# Exploring a nanobody interface with a VapC toxin

The target is a type II toxin-antitoxin system VapC family toxin from the TACK group.

Target sequence: MLFDTRYFWAVFTTKNPEQLSKLRSILDESKNAFASTVSLYEIYKLTLSDEDRTVADLRVDSVKKEFTIVDVDPEIAEEGARISHRVKVPMADALIMATARKLRVPCATDDPHFTEVKRVWI

Starting nanobody, numbered sequentially rather than by an antibody scheme: QVQLQESGGGLVQAGGSLRLSCAASGSTDEININGWYRQAPGKQRELVAVINDDNTYYADSVKGRFTISRDNAKNTVYLQMDSLRPEDTAVYYCNAMDAVLAIPKYWGQGTQVTVSS

A model of the two together, with the target as the first chain:
């Protein structure tokens, strides 16, 4: 399963114990947990804005430790551009969807605009 | 489930040193990540240091002056604070984090550190 940036951000920021428990169960039920390097960029950037570099380093290192990280290669970049053209989503979302399509895995997200992939709602 | 007790705070002159301790008790089997945070009056709580097994993380403002360590036999985490400055004055909180994605779960009551010039 490829985990969207919104999954990680929900885990890091939720104050609702029931939501956190659901998010944890989705990860625990996944046999292969993937994340895009695009999500590492977004987590780091958002955390620098909301917290500081120390928290950003900690969060990103935690994702790298627990997830298989997938780079944006030329194939993913080109497919991401085609997705962005068809569904008019931001570049990051298009690249994340393109990554899930290349891996042939569902995507964990709460974003209804993730129409180009099979979704596991968070 | 997990209780955290800070100690070692107090009043110290600028340039001085303090060692904070955080003793953990209860159901500690799930906890392998510990942190120190601080909150100065009128400011937001900020991360100071984290220890995860042998990996350590420090705020830029304390790098080279503060050292986090853990004694697993005592279930105790330490913060050695050297070359203290007036701007280090704050209430210091220890915490324990979930091993997965390093999410804060448990907090201590805090200990006051006051650095006078």
């Amino acid at each position: 399963m490829l985990f969207d940036t919104r999954y990680f951000w929900a885990v890091f920021t939720t104050k609702n114990p029931e939501q956190l428990s659901k998010l944890r169960s989705i990860l625990d039920e996944s046999k292969n947990a993937f994340a895009s390097t695009v999500s590492l960029y977004e987590i780091y950037k958002l955390t620098l804005s909301d917290e500081d570099r120390t928290v950003a380093d900690l969060r990103v290192d935690s994702v790298k430790k627990e997830f298989t990280i997938v780079d944006v290669d030329p194939e993913i970049a080109e497919e991401g551009a085609r997705i962005s053209h068809r569904v008019k989503v931001p570049m990051a979302d298009a690249l994340i969807m393109a990554t899930a399509r290349k891996l042939r895995v569902p995507c964990a997200t709460d974003d209804p605009h993730f129409t180009e992939v099979k979704r596991v709602w968070i | 489930q997990v209780q955290l007790q800070e100690s070692g705070g107090g009043l110290v002159q600028a340039g001085g040193s303090l060692r904070l301790s955080c003793a953990a008790s209860g159901s500690t089997d799930e906890i392998n990540i510990n942190g120190w945070y601080r909150q100065a009056p009128g400011k937001q709580r900020e991360l100071v240091a984290v220890i995860n097994d042998d990996n350590t993380y420090y705020a830029d403002s304390v790098k080279g002056r503060f050292t986090i360590s853990r004694d697993n036999a005592k279930n105790t985490v330490y913060l050695q604070m050297d070359s203290l400055r007036p701007e280090d004055t704050a209430v210091y909180y220890c915490n324990a984090m979930d091993a997965v994605l390093a999410i804060p779960k448990y907090w201590g009551q805090g200990t006051q550190v006051t650095v006078s010039s």

Every structure and effect described here comes from computer prediction, not from measurement.

## Lys105→Val

How does Lys105→Val change predicted affinity? It falls sharply, and the mutant has no reliable placement on the target. Lys105, in the nanobody's CDR3, makes no consistent target contact, so the interface does not explain the loss. The starting design remains the current lead.

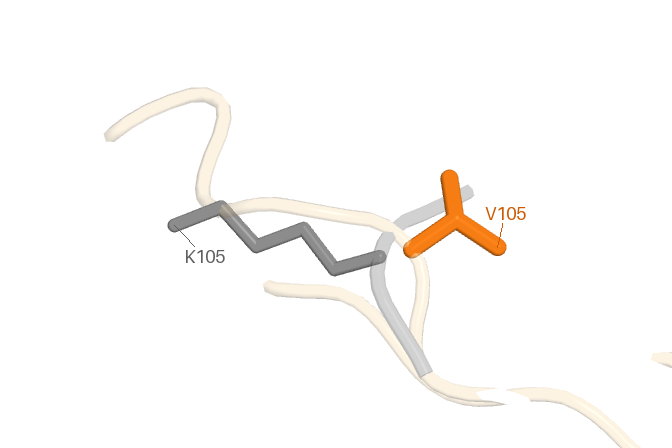
Lys105→Val on the earlier pose, with the old side chain gray, the new one orange, and no target residue (blue in close-ups) near enough to draw. Throughout, dashed lines are the polar contacts of just the one model drawn; some don't hold up in repeat predictions, and the text doesn't count them.

## Asn52→Gln

Gain, loss or no change from Asn52→Gln? Essentially no change is predicted. In CDR2, Asn52 only grazes the target's Lys65, while the longer glutamine rests against it. The added contact brings no evident benefit, so asparagine stays.

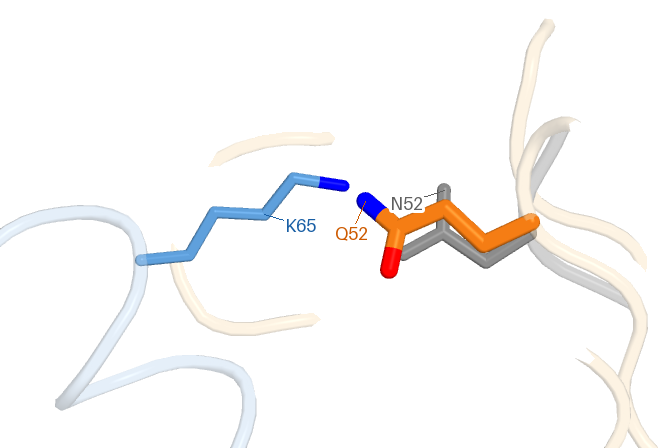
Asn52→Gln beside the target's Lys65.

## Val100→Glu

True or false: Val100→Glu strengthens binding? False; predicted binding gets much weaker. Val100 in CDR3 lies against the target's Arg24, and with glutamate no convincing complex forms. An acid might seem a natural partner for arginine, but the nanobody's Asp98 already pairs with it, and the target's acidic Glu66 is nearby. Nonpolar packing probably suits this spot better.

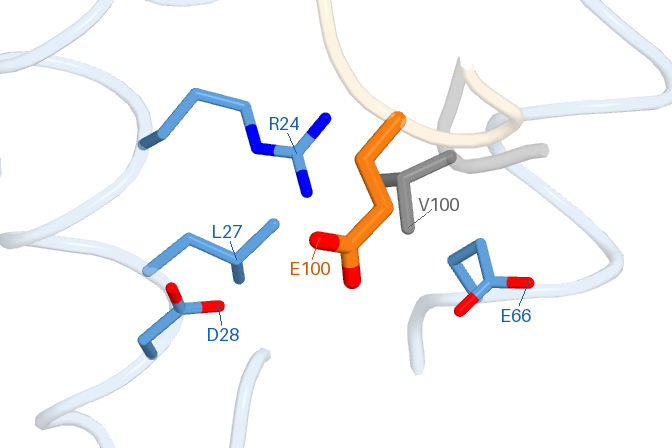
Val100→Glu on the earlier pose, near the target's Arg24, Leu27, Asp28 and Glu66.

## Leu101→Ser

What is the verdict on Leu101→Ser? Highly detrimental, by prediction. Leu101 in CDR3 sits against a hydrophobic patch formed by the target's Val11, Phe12, Val63 and Phe67. Small, polar serine could cover little of that surface, which may be why the mutant finds no dependable binding position.

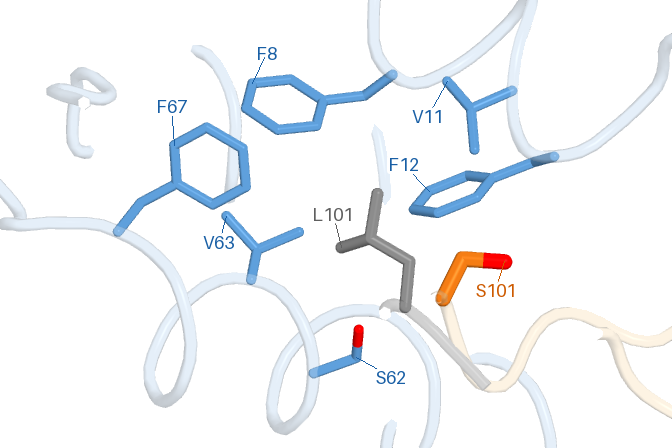
Leu101→Ser among the target's Val11, Phe12, Val63 and Phe67.

## Asn55→Ser + Leu101→Phe + Ile103→Val

What does Asn55→Ser + Leu101→Phe + Ile103→Val do to binding? It greatly boosts predicted binding, and this mutant becomes the current lead.

Phe101 keeps leucine's contacts with the target's Val11, Phe12 and Phe67, gives up Val63, and adds Phe8, Arg24 and Leu27. Also in CDR3, Val103 touches both Val11 and Phe12, where isoleucine reached only Val11. Position 55 in CDR2 has no lasting contact either way. Elsewhere on the nanobody, Asp98 now nestles against Arg24, while Met97 leaves the target's Leu58. Fuller coverage of the hydrophobic patch is a plausible explanation, though no one substitution can take the credit.

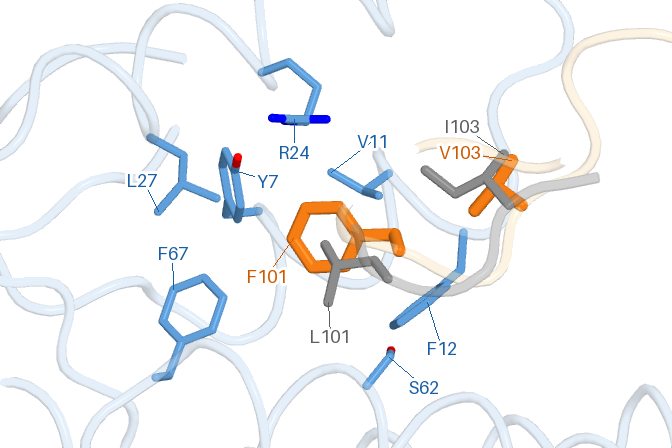
Leu101→Phe and Ile103→Val with target residues including Val11, Phe12, Arg24, Leu27 and Phe67.

## Asp53→Gly + Tyr57→Lys + Ala102→Lys

How does predicted affinity respond to Asp53→Gly + Tyr57→Lys + Ala102→Lys? It drops steeply, and the nanobody binds in a different pose. In CDR2, Asp53 loses its salt bridge to the target's Lys65. Tyr57 lies across the target's Asp57, Leu58 and Asp61 and hydrogen-bonds to Asp61, all of which lysine gives up. In CDR3, Lys102 trades alanine's contact with Leu58 for packing against Glu66 and a backbone hydrogen bond to Ser62, apparently a poor return for so much lost.

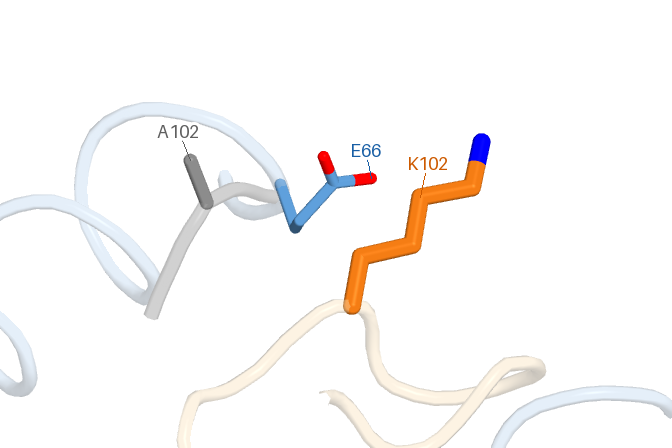
Ala102→Lys near the target's Glu66, with the old binder laid onto the new pose.

## Asp98→Ser + Phe101→Trp + Val103→Phe

Is Asp98→Ser + Phe101→Trp + Val103→Phe a gain, a loss or no change? A large predicted loss. Position 98 no longer forms its salt bridge with Arg24, and both larger rings leave the hydrophobic patch. In a new pose, Ser98 brushes the target's Pro90, Trp101 meets Tyr41 and Glu42, and Phe103 meets Thr5, Arg6, Trp9 and Leu46. The missing charge, the extra bulk or both could be responsible.

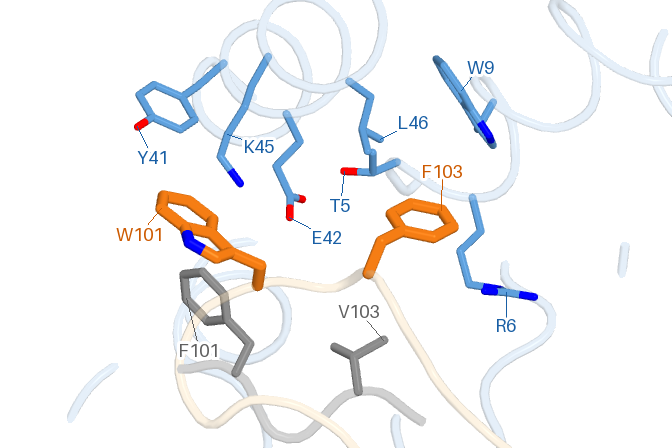
Phe101→Trp and Val103→Phe near the target's Trp9, Tyr41, Glu42 and Leu46, with the old binder laid onto the new pose.

## Asn32→Lys

True or false: Asn32→Lys strengthens binding? True, predicted binding improves, and this mutant becomes the current lead. Neither residue at this CDR1 position holds a contact with the target, so the contacts cannot account for the gain. An indirect effect on loop shape or overall charge is possible.

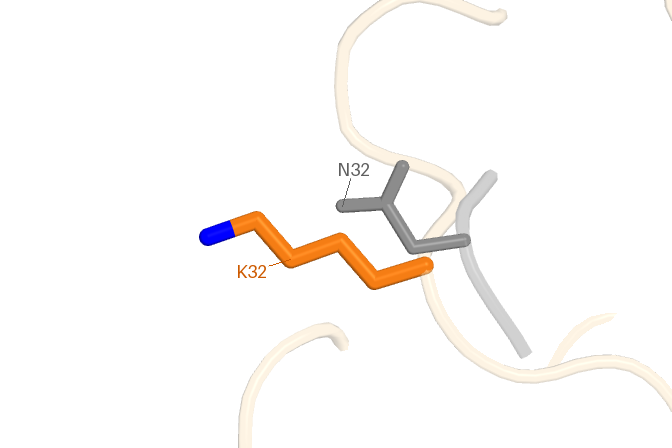
Asn32→Lys, with no target residue near enough to draw.

## Tyr58→His

And the verdict on Tyr58→His? It is predicted to be detrimental. Both residues at this CDR2 position make the same backbone hydrogen bond to the target's Thr54, so the loss has no visible cause at the interface. The tyrosine ring may help support the nanobody's own structure.

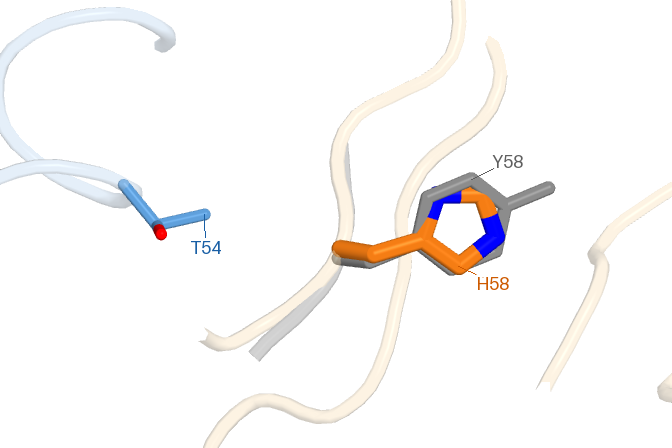
Tyr58→His beside the target's Thr54.

## Asp98→Pro + Ala99→Lys + Ala102→Gly

How does Asp98→Pro + Ala99→Lys + Ala102→Gly affect binding? It severely erodes predicted binding, leaving no trustworthy pose. Proline removes the acid that pairs with Arg24, lysine puts a positive charge where Ala99 skims that same arginine, and glycine removes the methyl group at Leu58. Proline and glycine could also reshape CDR3, and these effects cannot be separated.

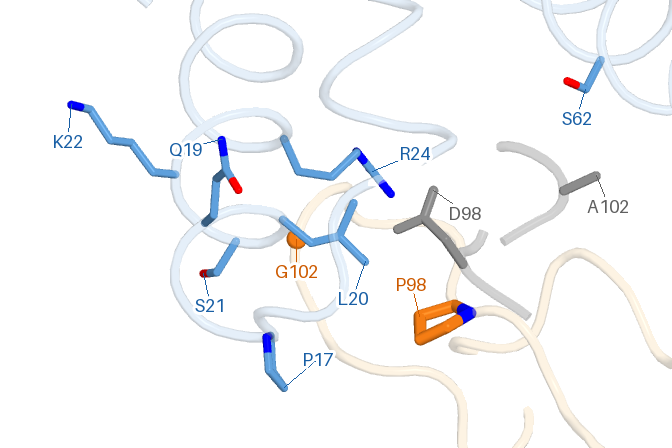
Asp98→Pro and Ala102→Gly on the earlier pose, near the target's Leu20, Ser21, Arg24 and Ser62.

## Asn52→Tyr

What happens to predicted affinity with Asn52→Tyr? It holds about steady. In the current lead, Asn52 hydrogen-bonds to the target's Lys65, whereas tyrosine leans on Ser62 and Lys65. The exchange seems roughly even and, like the earlier glutamine, suggests a tolerant position. Asparagine is kept.

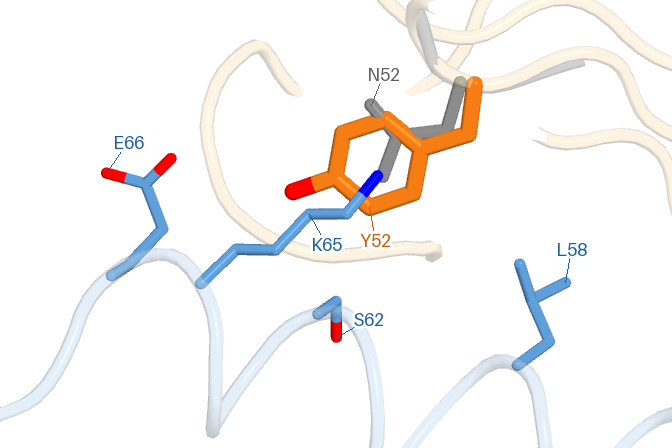
Asn52→Tyr near the target's Leu58, Ser62, Lys65 and Glu66.

## Phe101→His

Gain, loss or no change from Phe101→His? A heavy loss is predicted. In the current lead, Phe101 is surrounded by the target's Tyr7, Phe8, Val11, Phe12, Arg24, Leu27 and Phe67. Histidine, in an altered pose, makes only glancing contact with Val11, Phe12 and Ser62. Its smaller, polar ring appears ill suited to this oily pocket.

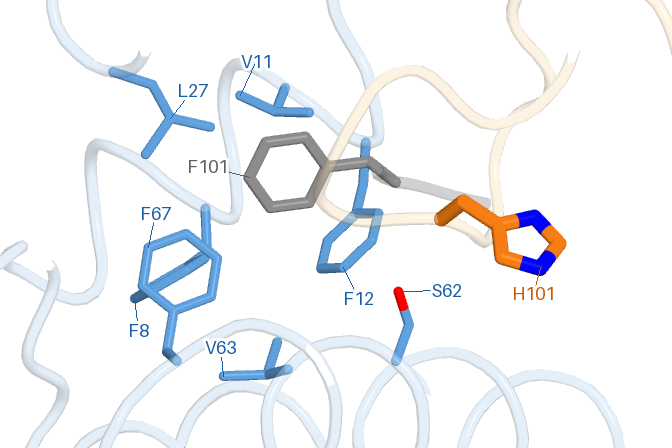
Phe101→His with target residues including Phe8, Val11, Phe12, Ser62 and Phe67.

## Val50→Pro + Asp53→Val + Ala102→Val

True or false: Val50→Pro + Asp53→Val + Ala102→Val strengthens binding? False; predicted binding is far weaker, with no credible docking. Val50 in CDR2 and Ala102 in CDR3 both touch the target's Leu58. Proline may distort the backbone there, and valine at 102 may crowd the contact, while Val53 cannot form the salt bridge to Lys65. Any of these could contribute.

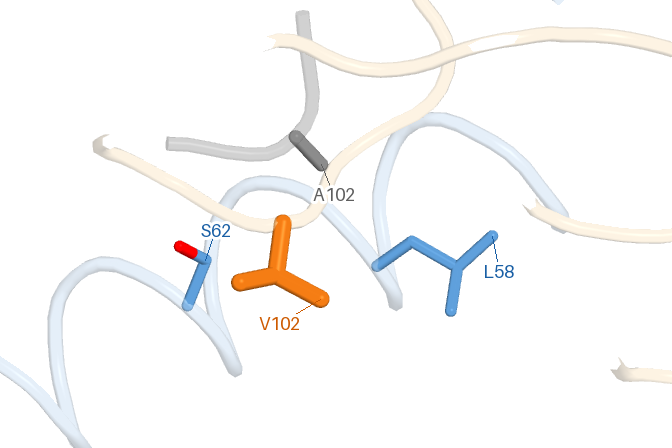
Ala102→Val beside the target's Leu58 and Ser62.

## Asn52→Gln + Ala99→Glu + Ala102→Gly

What is the verdict on Asn52→Gln + Ala99→Glu + Ala102→Gly? Strongly detrimental in the prediction, which settles on no clear pose. Glutamine replaces the asparagine bonded to Lys65, but it was neutral in the starting design, so suspicion falls more on CDR3. There, Glu99 adds a second acid near Arg24, and Gly102 loses the side chain touching Leu58.

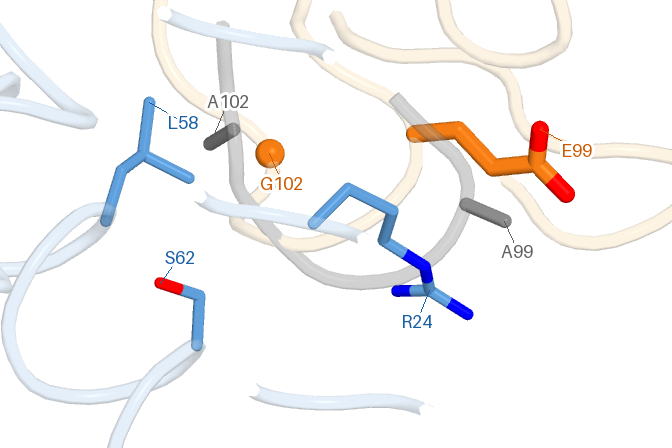
Ala99→Glu and Ala102→Gly near the target's Arg24, Leu58 and Ser62.

## Phe101→Tyr

What does Phe101→Tyr do to binding? It badly undermines predicted binding, and the nanobody's placement becomes uncertain. Tyrosine adds only a hydroxyl to the ring lodged among the target's Phe8, Val11, Phe12 and Leu27. The pocket probably lacks either the room or a hydrogen-bond partner for it.

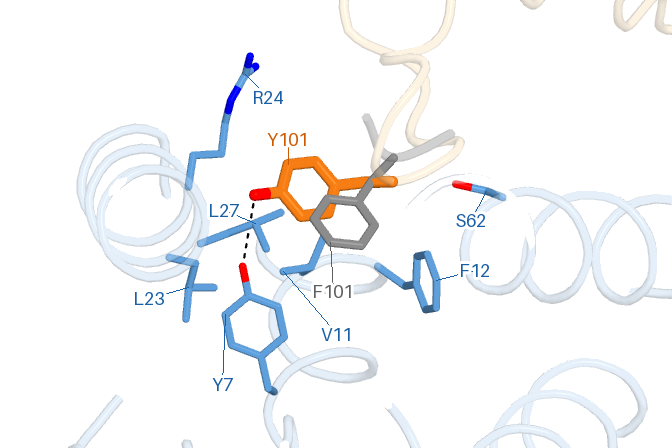
Phe101→Tyr with target residues including Tyr7, Val11, Phe12, Leu23 and Leu27.

## Phe101→Gly

How does Phe101→Gly change predicted affinity? It plunges, and no well-defined complex remains. Glycine has no side chain to fill the target's hydrophobic pocket and may also loosen the loop. Together with serine, histidine and tyrosine, it suggests that this position needs both bulk and a nonpolar surface.

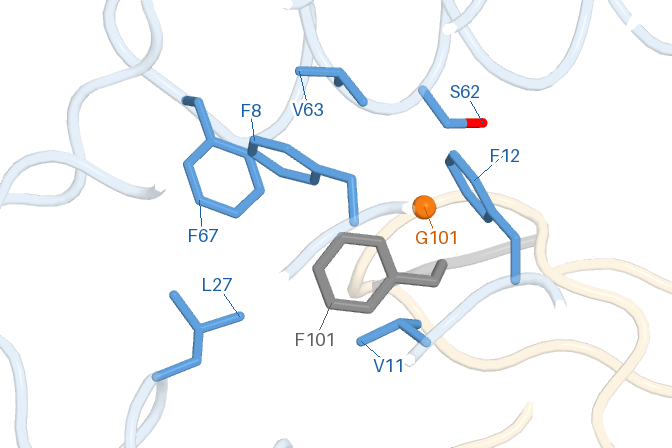
Phe101→Gly among the target's Phe8, Val11, Phe12, Leu27 and Phe67.

## Val50→Ile + Val100→Phe + Phe101→Ile

Does Val50→Ile + Val100→Phe + Phe101→Ile bring a gain, a loss or no change? A major predicted loss, without a reliable pose. The substitutions enlarge the side chain at the target's Leu58, put a ring where Val100 meets Arg24 and Glu66, and swap the pocket's ring for a branched chain. All three remain hydrophobic, so shape seems to matter too, though the culprit is unclear.

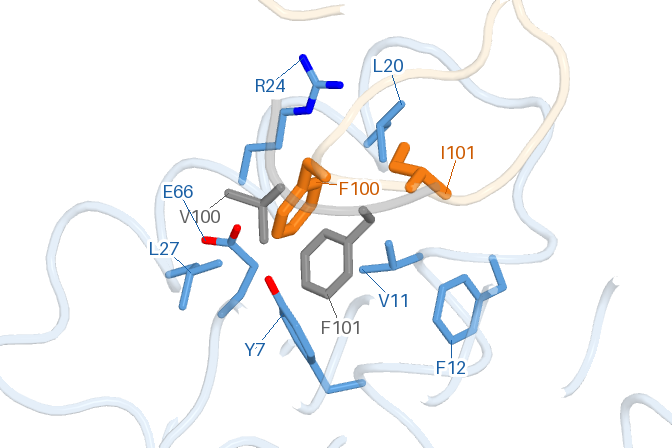
Val100→Phe and Phe101→Ile near the target's Val11, Phe12, Arg24, Leu27 and Glu66.

## Asp98→Tyr

True or false: Asp98→Tyr strengthens binding? False; predicted binding weakens greatly, and the mutant has no convincing position on the target. Asp98 both lies against Arg24 and forms a salt bridge with it. Changed alone here, it gives the clearest sign that a compact acid suits this position.

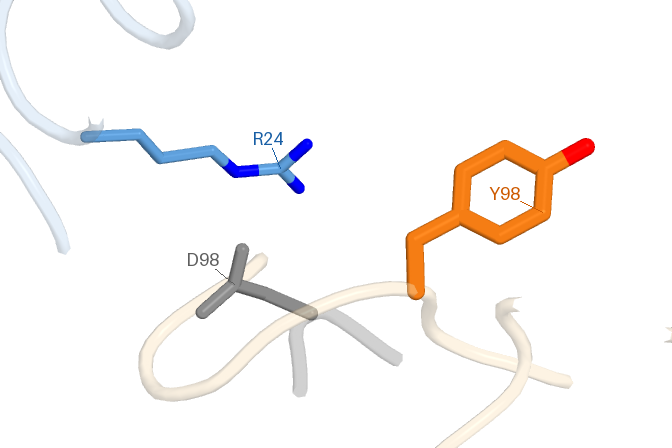
Asp98→Tyr beside the target's Arg24.

## Tyr58→Ser + Asp98→Gln + Val100→Phe

And the verdict on Tyr58→Ser + Asp98→Gln + Val100→Phe? It is predicted to be very detrimental. Ser58 keeps the backbone hydrogen bond to the target's Thr54, while Gln98 reduces the Arg24 salt bridge to a hydrogen bond. Phe100 leaves Arg24, keeps Glu66, and reaches Tyr7, Phe8, Val11, Leu27 and Phe67, intruding on the pocket used by Phe101.

As the pose shifts, the nanobody's Ile33 gains contact with Leu58, its Leu47 with Thr54, and its Asn52 hydrogen-bonds to Asp61. However, Asn52 and Asp53 both let go of Lys65, and Tyr57 leaves Leu58. The new contacts apparently cannot make up for the lost ones, which include two salt bridges.

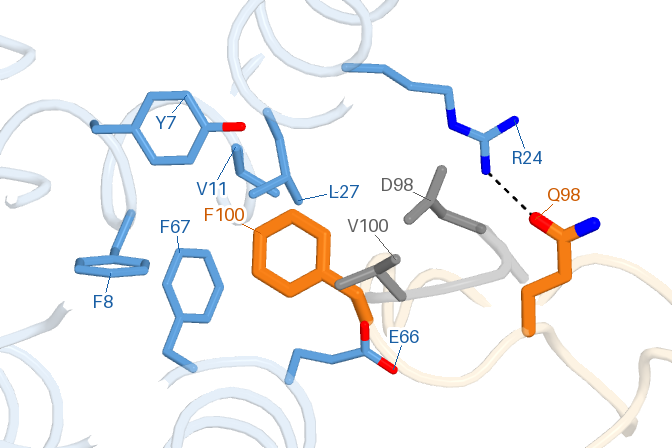
Asp98→Gln and Val100→Phe with target residues including Tyr7, Phe8, Arg24, Glu66 and Phe67.

## What this target wants from a binder

The best design carries Asn32→Lys + Asn55→Ser + Leu101→Phe + Ile103→Val. It is predicted to bind far better than the starting nanobody, with a confidently modelled interface.

Final sequence: QVQLQESGGGLVQAGGSLRLSCAASGSTDEIKINGWYRQAPGKQRELVAVINDDSTYYADSVKGRFTISRDNAKNTVYLQMDSLRPEDTAVYYCNAMDAVFAVPKYWGQGTQVTVSS

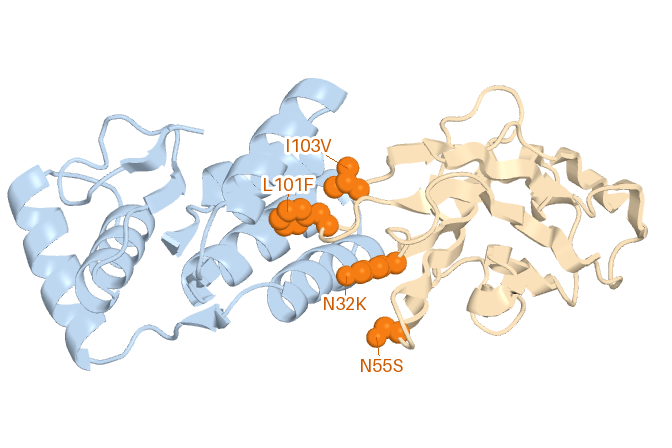
The whole final complex, with the target pale blue, the binder pale orange, and side chains that differ from the start as orange spheres.

The predictions favor a CDR3 that fills the largely helical pocket lined by the target's Tyr7, Phe8, Val11, Phe12, Leu27 and Phe67. Phenylalanine at nanobody position 101 does this in the best design, flanked by compact nonpolar residues: Val100 at Arg24 and Glu66, Ala102 at Leu58, and Val103 at Val11 and Phe12. Aspartate at 98 is the favored partner for Arg24.

In CDR2, the favored arrangement has Val50 against the target's Leu58, Asp53 paired with Lys65, and Tyr57 lying over Leu58 and bonded to Asp61. These three, like positions 102 and 103, change only in combinations, so their individual importance is less certain. Position 52 tolerates asparagine, glutamine or tyrosine. The predictions also favor Lys32, Tyr58 and Lys105, for reasons the contacts do not reveal.

They disfavor polar or tiny side chains at 101, even tyrosine, as well as glutamate at 100 and loss of the acid at 98. Every combination that enlarges the residue at 100, 102 or 103 also fares poorly.